The target is RNA pseudouridylate synthase: MNIKIIFEDKDILVVEKPPKVPCQSDKTSDDNMMSILNRPYLGLIHRLDRPVGGVMVYAKNEKTNSFLSKEVSSRRLYKEYLTVVCGKPENNEGELKDYLKKLRTINMSKVVDEKTPGAKEAILEYKVLESKDTEEYGTLSLIKVILKTGRHHQIRVQLSNAGFPIWGDNKYNKTFVKKKGWTQIALWAYRIRFNHPKEKQYMDFTSMPYDEYPWNLF

The starting minibinder is: MTDEEAYAEIERRLGRKLTPKLKWNYRIMKKVIRADPDNPRDPKSPRKMTDGPFSAEGFRIVIELARR

Predicted complex (target, then binder):
């Protein structure tokens, strides 16, 4: 399997993660991004869910790993997603602020009360780009999402909780939870923007989802 | 500006033909750009970036045309 390399220098490696490839080793014997890319050093700065594709950055040395990890933890690494949801939000744009708790035994997250032990703040902004009616799935909406935080399954959980779950999400969209066969979640890491560790400039990379259903409705 | 006019202008400025996939990529990117036309993070000048289907110059052109 070949991974598309968007940009590489001595400090960073920017790639397009294909769907269904984990960012690092997991309990499966499946190949992962780090083993496929095969560099002397790769530092995991941020992650995408296994089924989710799009743009990612890896650190190529320890100093870059430390620098970019600080950028992530201080929310200076900008992330923008595209998604197709089932339904249409009441407002064409908005902010979702929730508290999420990771349920480690089932590898899911849920919205909880702020005072719940283990609750972590989760903030995203969204803008509806277009909506289309379909015979099989009702109204589907193309949405841009800007992440302010990066909690486990954040976009998937927050959109489901708001009433417009992601098309193809087999964990948080009841239409797909027990559907036989694989359906690819319509969630894509579209844009990442961050400070270069040494060149004192903002780096800005994009990646487009595949031209396939439901993306190609738009 | 119509999508057909935009495709022709992109082809002219970049010196290349657009495949159906690239035309589709433009339409999606236009929707994203128009949803946030004053996004301070969108480039105003050339900078190091990739645009997936387009070069850094191409992405800047796409932003310009999408705003028309």
């Amino acid at each position: 399997m070949n991974i598309k390399i968007i940009f590489e220098d001595k400090d960073i490696l920017v790639v397009e993660k294909p769907p269904k490839v984990p960012c690092q080793s997991d309990k499966t014997s499946d190949d992962n991004m780090m083993s496929i890319l095969n560099r002397p050093y790769l530092g995991l700065i941020h992650r995408l869910d296994r089924p989710v594709g799009g743009v990612m950055v890896y650190a190529k040395n320890e100093k870059t790993n430390s620098f970019l990890s600080k950028e992530v933890s201080s929310r200076r690494l900008y992330k923008e997603y595209l998604t197709v949801v089932c339904g249409k939000p009441e407002n064409n744009e908005g902010e979702l602020k929730d508290y999420l708790k990771k349920l480690r035994t089932i590898n899911m997250s849920k919205v909880v009360d702020e005072k719940t032990p283990g609750a972590k703040e989760a903030i995203l902004e969204y803008k509806v780009l277009e909506s289309k009616d379909t015979e099989e799935y009702g109204t589907l909406s193309l949405i841009k999402v800007i992440l302010k935080t990066g909690r486990h399954h954040q976009i998937r959980v927050q959109l489901s909780n708001a009433g417009f779950p992601i098309w193809g999400d087999n964990k948080y969209n009841k239409t797909f939870v027990k559907k036989k066969g694989w359906t690819q979640i319509a969630l894509w890491a579209y844009r990442i923007r961050f400070n270069h560790p040494k060149e004192k400039q903002y780096m800005d990379f994009t990646s487009m989802p595949y031209d396939e259903y439901p993306w190609n409705l738009f | 500006m119509t999508d057909e006019e935009a495709y022709a202008e992109i082809e002219r400025r970049l010196g290349r033909k657009l495949t159906p996939k690239l035309k589709w990529n433009y339409r999606i990117m236009k929707k994203v750009i128009r949803a946030d036309p004053d996004n301070p993070r969108d480039p105003k000048s050339p900078r190091k970036m990739t645009d997936g289907p387009f070069s850094a110059e191409g992405f800047r052109i796409v932003i310009e045309l999408a705003r028309r």

Every structure and binding outcome described here is a computational prediction, not a measurement.

Round 1 changes binder Asn25 to Leu, Asp42 to Tyr, Arg47 to Tyr and Thr50 to Met. With these in place, the binder is predicted to bind far more loosely. The original residues touch target Met208, Arg191, Asp204 and Phe205, respectively, the charged pairs through salt bridges. Losing those bridges may matter, but the variant cannot be placed reliably. The starting design remains the parent sequence, the best so far and the basis for the next round.

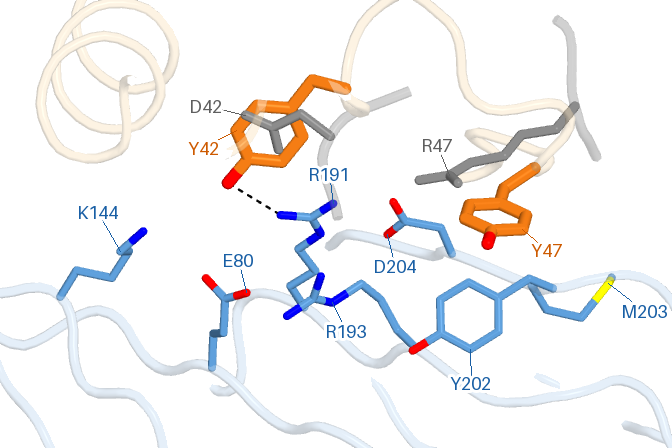
Binder Arg47 to Tyr and Asp42 to Tyr near target Arg191 and Asp204, with old side chains gray, new ones orange and target residues blue. Throughout, dashed lines are the polar contacts of just the one model drawn; the description keeps to bonds found in a majority of the models.

In round 2, the Pro53 to Asp variant's computed affinity improves over the parent sequence. The loop proline rests against target Met208, whereas aspartate forms a salt bridge with target Lys4. The charge pairing probably helps, though the binder also shifts and gains hydrogen bonds elsewhere. Asp53 is carried forward.

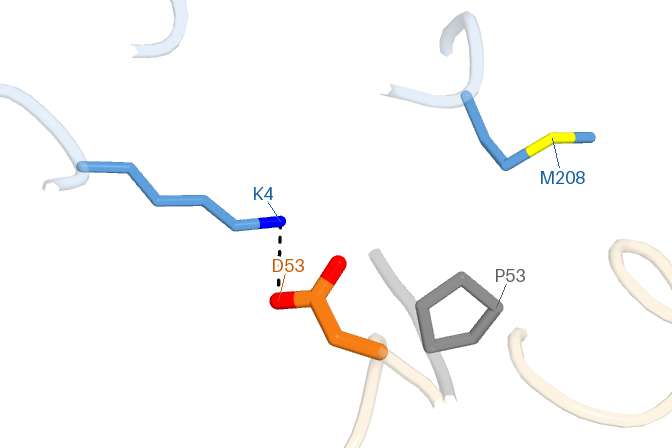
Binder Pro53 to Asp, with target Lys4 and Met208.

What Asn25 to Gly produces in round 3 is much weaker predicted binding. Asparagine, in the binder's second helix, lies against target Met208, which glycine hardly reaches. Glycine's flexibility may also loosen the helix.

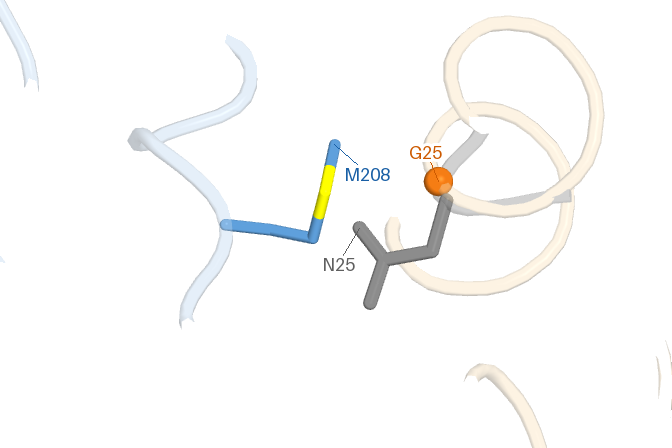
Binder Asn25 to Gly beside target Met208.

Once round 4 changes Asn25 to Ala and Arg41 to Tyr, the modelled binder holds far more loosely. Alanine still meets target Met208. Loop residue Arg41, however, lies along target Asp204 to Thr206 and hydrogen-bonds to the backbone there, while tyrosine finds no lasting contact. Either change could be responsible.

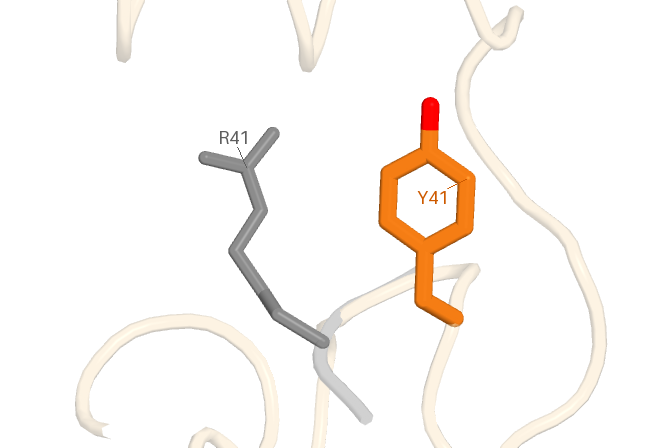
Binder Arg41 to Tyr, with the old binder laid onto the new pose.

In round 5, the Asp36 to Met variant's computed affinity declines sharply. The loop aspartate forms salt bridges with target Lys127 and Lys144. Methionine touches both, along with target Tyr126 and Ile146, but the added nonpolar contact apparently cannot replace the charge.

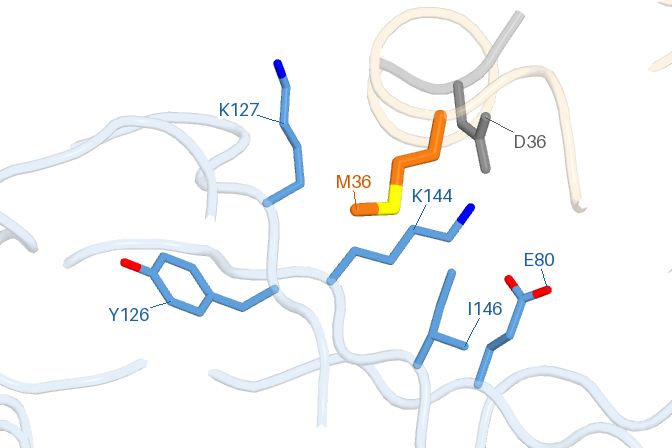
Binder Asp36 to Met among target Tyr126, Lys127, Lys144 and Ile146.

Asn39 to Tyr, in round 6, leaves predicted binding about the same. This loop position trades hydrogen bonds with target Tyr78, Arg191 and Arg193 for a bond to Tyr190 and contact with Arg191. The exchange seems even, and the parent sequence keeps Asn39.

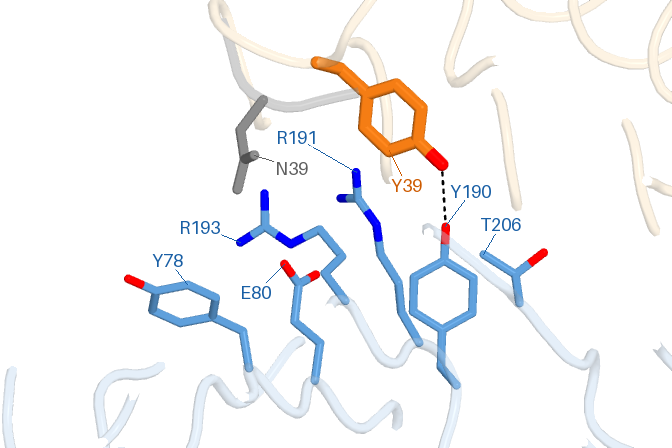
Binder Asn39 to Tyr near target Tyr78, Tyr190, Arg191 and Arg193.

With Arg27 to Tyr, Lys31 to Tyr, Ser45 to Tyr and Asp53 to Trp in round 7, the binder is expected to bind far more loosely. The changes remove the salt bridges from Lys31 to target Glu130 and from Asp53 to target Lys4, and replace a serine bonded to the backbone of target Asp204. Lost charge or added bulk could be at fault, but no dependable pose emerges.

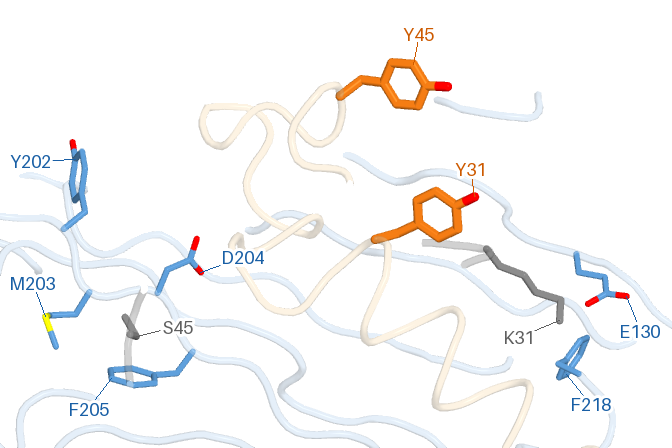
Binder Ser45 to Tyr and Lys31 to Tyr, laid onto the earlier pose, near target Asp204 and Glu130.

In round 8, computed affinity falls steeply with Lys21 to Tyr and Trp24 to Ile, both in the second helix. Tyr21 leans on target Tyr210 but loses lysine's hydrogen bond to the backbone of target Pro209. Trp24 spreads over target Pro209 to Asp211 and Trp215 and bonds to the Phe218 backbone, while isoleucine reaches only Asp211 and Asn216. The two effects cannot be separated.

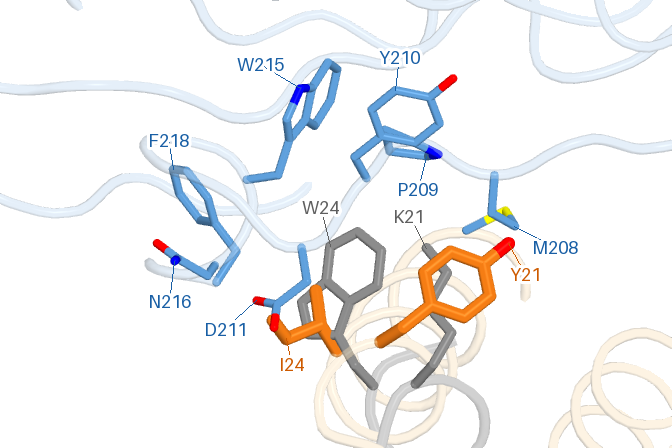
Binder Trp24 to Ile and Lys21 to Tyr near target Pro209, Tyr210, Asp211 and Trp215.

Round 9 combines Arg27 to Glu, Ile28 to Val, Asp36 to Leu and Ser45 to Phe, producing much weaker predicted binding. No trustworthy pose results. Removing Asp36's charge is a plausible cause, given round 5, though shortening Ile28, which sits against target Met208 and Phe218, may contribute.

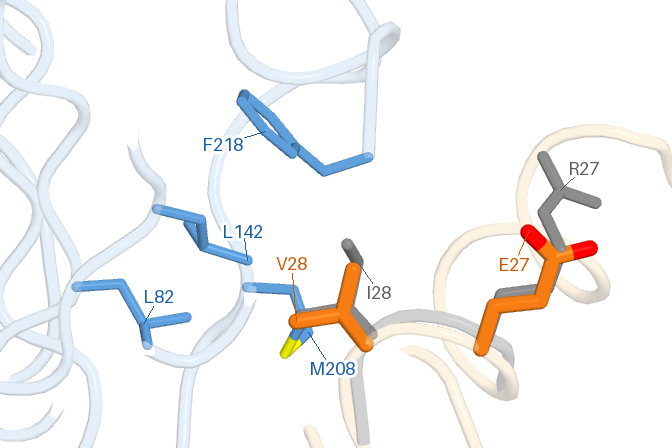
Binder Ile28 to Val and Arg27 to Glu near target Leu82, Leu142, Met208 and Phe218.

Once round 10 changes Asn25 to Phe, Val32 to Leu, Asn39 to Asp and Asp42 to Gly, the binder is predicted to bind more loosely. Phe25 stays on target Met208, Leu32 extends beyond target Tyr190 to Leu82, Leu129 and Lys144, and Asp39 swaps hydrogen bonds for a salt bridge with target Arg191. Gly42 largely lets go of target Asp204. The new contacts apparently fail to offset the losses.

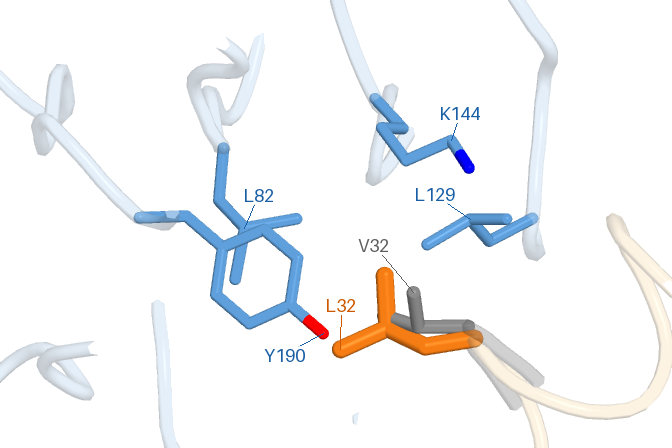
Binder Val32 to Leu among target Leu82, Leu129, Lys144 and Tyr190.

In round 11, Trp24 to Leu with Arg41 to Pro improves affinity in silico. Leu24 keeps target Asp211 and Trp215 and adds Asn216, giving up tryptophan's other contacts. Pro41 retains only target Thr206. Leucine may suit the helix and proline may stiffen the loop, while binder Arg27 now bonds to the backbone of target Phe218. Neither change is tested alone, and both enter the parent sequence.

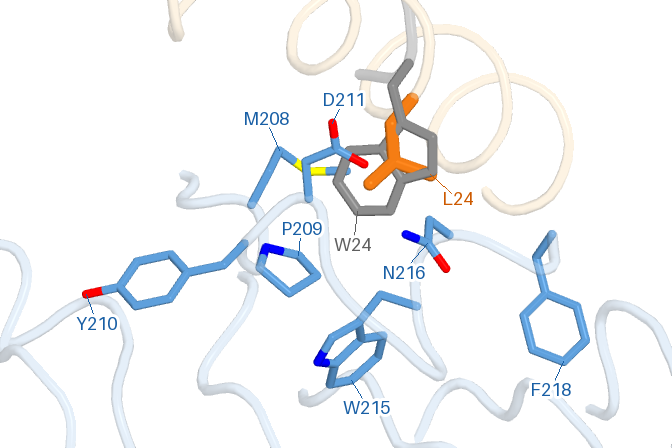
Binder Trp24 to Leu beside target Asp211, Trp215 and Asn216.

What Lys21 to Ala, Ala35 to Gly, Asp36 to Leu and Pro46 to Val produce in round 12 is far weaker modelled binding. Gly35 keeps its backbone bond to target Lys127. However, Ala21 loses the bond to target Pro209, Leu36 cannot form salt bridges with the target lysines, and Val46 leaves target Phe7. Any of these losses could contribute.

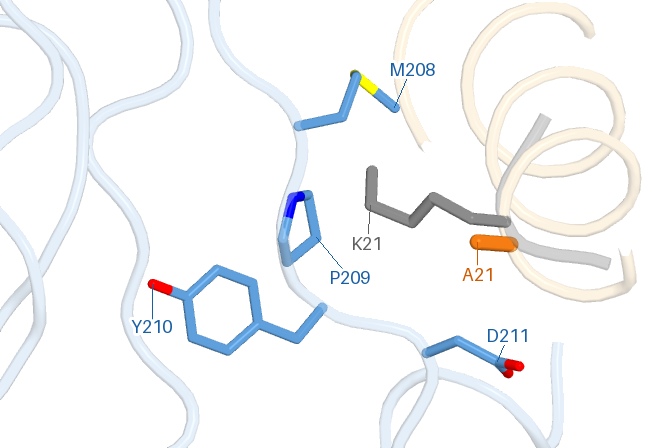
Binder Lys21 to Ala near target Pro209, Tyr210 and Asp211.

With Phe59 to Arg in round 13, the binder is predicted to bind much as before. This third-helix phenylalanine only grazes target Thr206, and arginine finds no stable partner, so little seems at stake. The parent sequence is unchanged.

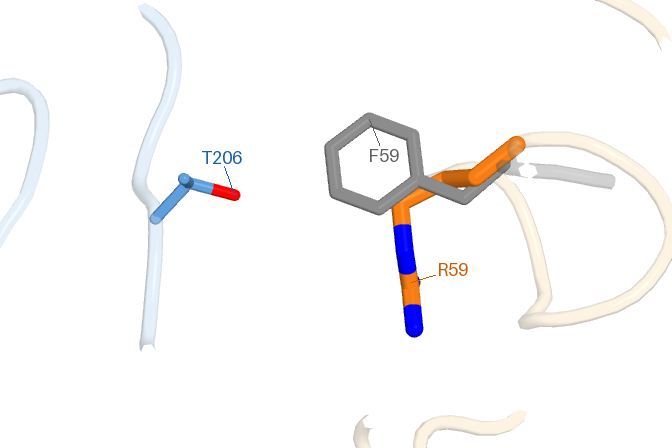
Binder Phe59 to Arg near target Thr206.

In round 14, computed affinity drops far below the parent sequence with Arg27 to Tyr and Pro40 to Tyr. Tyr27 still touches target Phe218 but no longer bonds to its backbone. Tyr40 hydrogen-bonds to target Tyr190 and Arg191, yet the binder shifts and its Asp42 loses a backbone bond to target Asp204, suggesting a disturbed loop.

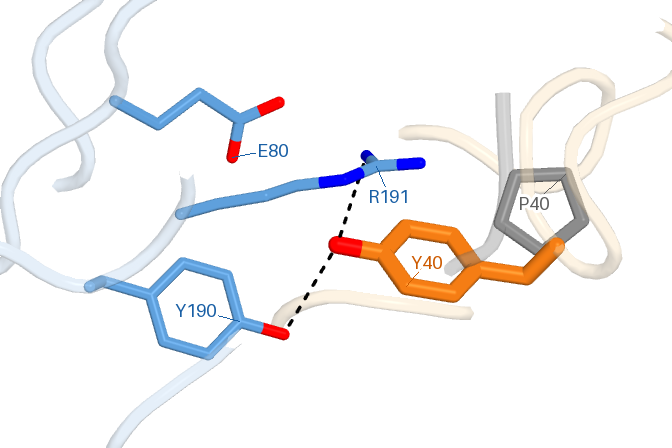
Binder Pro40 to Tyr near target Glu80, Tyr190 and Arg191.

Round 15 changes Lys21 to Arg, Arg47 to Gln, Lys48 to Arg and Phe59 to Arg, producing tighter predicted binding. Arg21 adds a salt bridge with target Glu16 and a bond to the Met208 backbone. In the loop, Gln47 keeps its bond to the backbone of target Thr206 and also engages the side chain. Arg48 pairs backbone to backbone with target Ile6, where lysine has no steady contact. Arg59, of no benefit alone, now bonds to target Asp204 and Thr206. The richer hydrogen bonding plausibly explains the gain, and all four changes are carried forward.

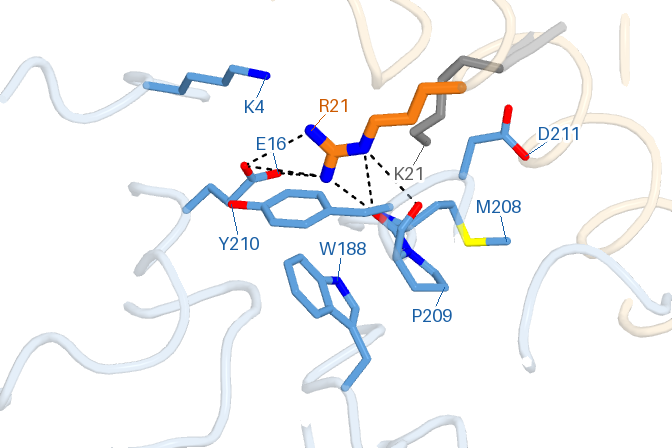
Binder Lys21 to Arg near target Glu16, Met208 and Pro209.

Once round 16 changes Asp42 to Lys and Thr50 to Gln, the modelled binder binds more loosely. Lys42 keeps the backbone bond to target Asp204 but no longer nestles against it. Gln50 meets target Lys4 more fully and bonds to the Ile5 backbone. These contacts do not clearly explain the decline.

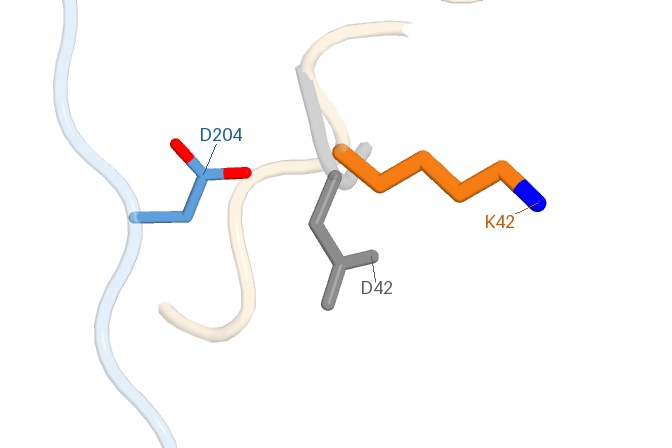
Binder Asp42 to Lys beside target Asp204.

In round 17, Val32 to Ala with Arg48 to Ile gives computed affinity on par with the parent sequence, which is retained. Alanine only brushes target Tyr190, where valine sits firmly. Ile48 loses target Ile5 but preserves the backbone pairing with Ile6, which may matter more than the side chain.

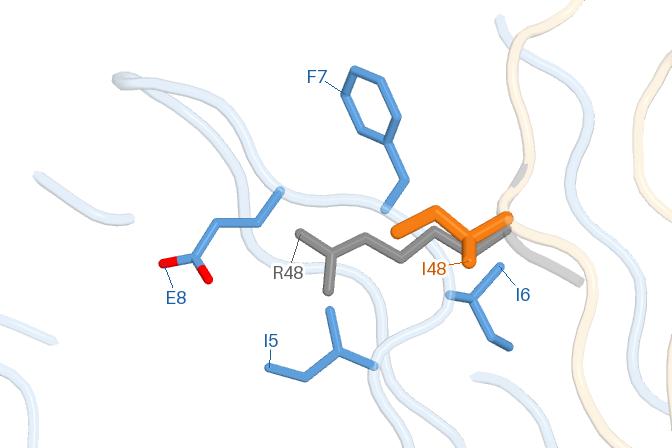
Binder Arg48 to Ile near target Ile5 and Ile6.

What Pro20 to Thr, Ile28 to Val, Lys31 to Gln and Asp53 to Tyr produce in round 18 is weaker predicted binding. Thr20 adds a hydrogen bond to target Asp211, and Val28 keeps isoleucine's partners. Gln31 reduces the salt bridge with target Glu130 to a hydrogen bond, while Tyr53 exchanges a bond to the backbone of target Met208 for contact with Ile6 and Ser207. The lost polar interactions may be the cost.

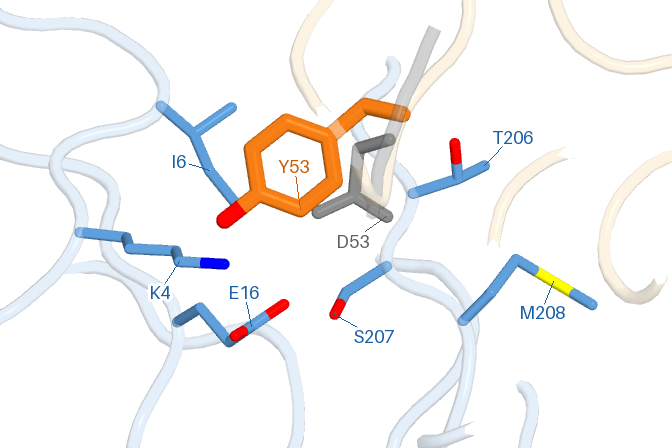
Binder Asp53 to Tyr near target Ile6, Ser207 and Met208.

The best design overall comes from round 15 and is predicted to bind far more tightly than the start, with a confidently modelled interface: MTDEEAYAEIERRLGRKLTPRLKLNYRIMKKVIRADPDNPPDPKSPQRMTDGDFSAEGRRIVIELARR

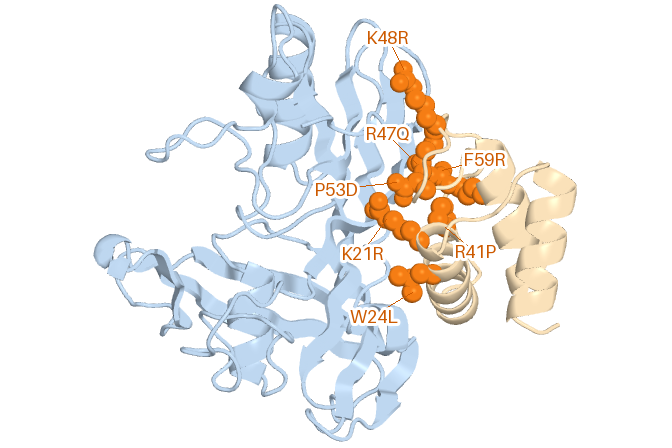
The final complex, with the target pale blue, the binder pale orange and side chains that differ from the start as orange spheres.

Against this target, the predictions favor a binder helix with a nonpolar face and positively charged edges. Binder Leu24, Ile28 and Met29 cover target Trp215, Leu82, Leu142, Met208 and Tyr190. Around them, binder Arg21 and Lys31 pair with target Glu16 and Glu130, and binder Arg27 bonds to the backbone of target Phe218. Binder Asn25 is best kept against target Met208: every variant replacing it fares worse, though only glycine is tested alone.

In the binder's loop, the predictions favor aspartate at 36, facing target Lys144, and at 53, which ends up bonded to the backbone of target Met208. They also favor hydrogen bonding along the target's strands, from binder Asp42, Ser45, Gln47 and nearby Arg59 to target Asp204 and Thr206, and from the backbone of binder residue 48 to target Ile6. Binder positions 32, 39 and 48 tolerate some variation. The predictions disfavor glycine at 25, nonpolar side chains at 36 and several new aromatic residues at once, and extra contact alone does not reliably improve modelled binding.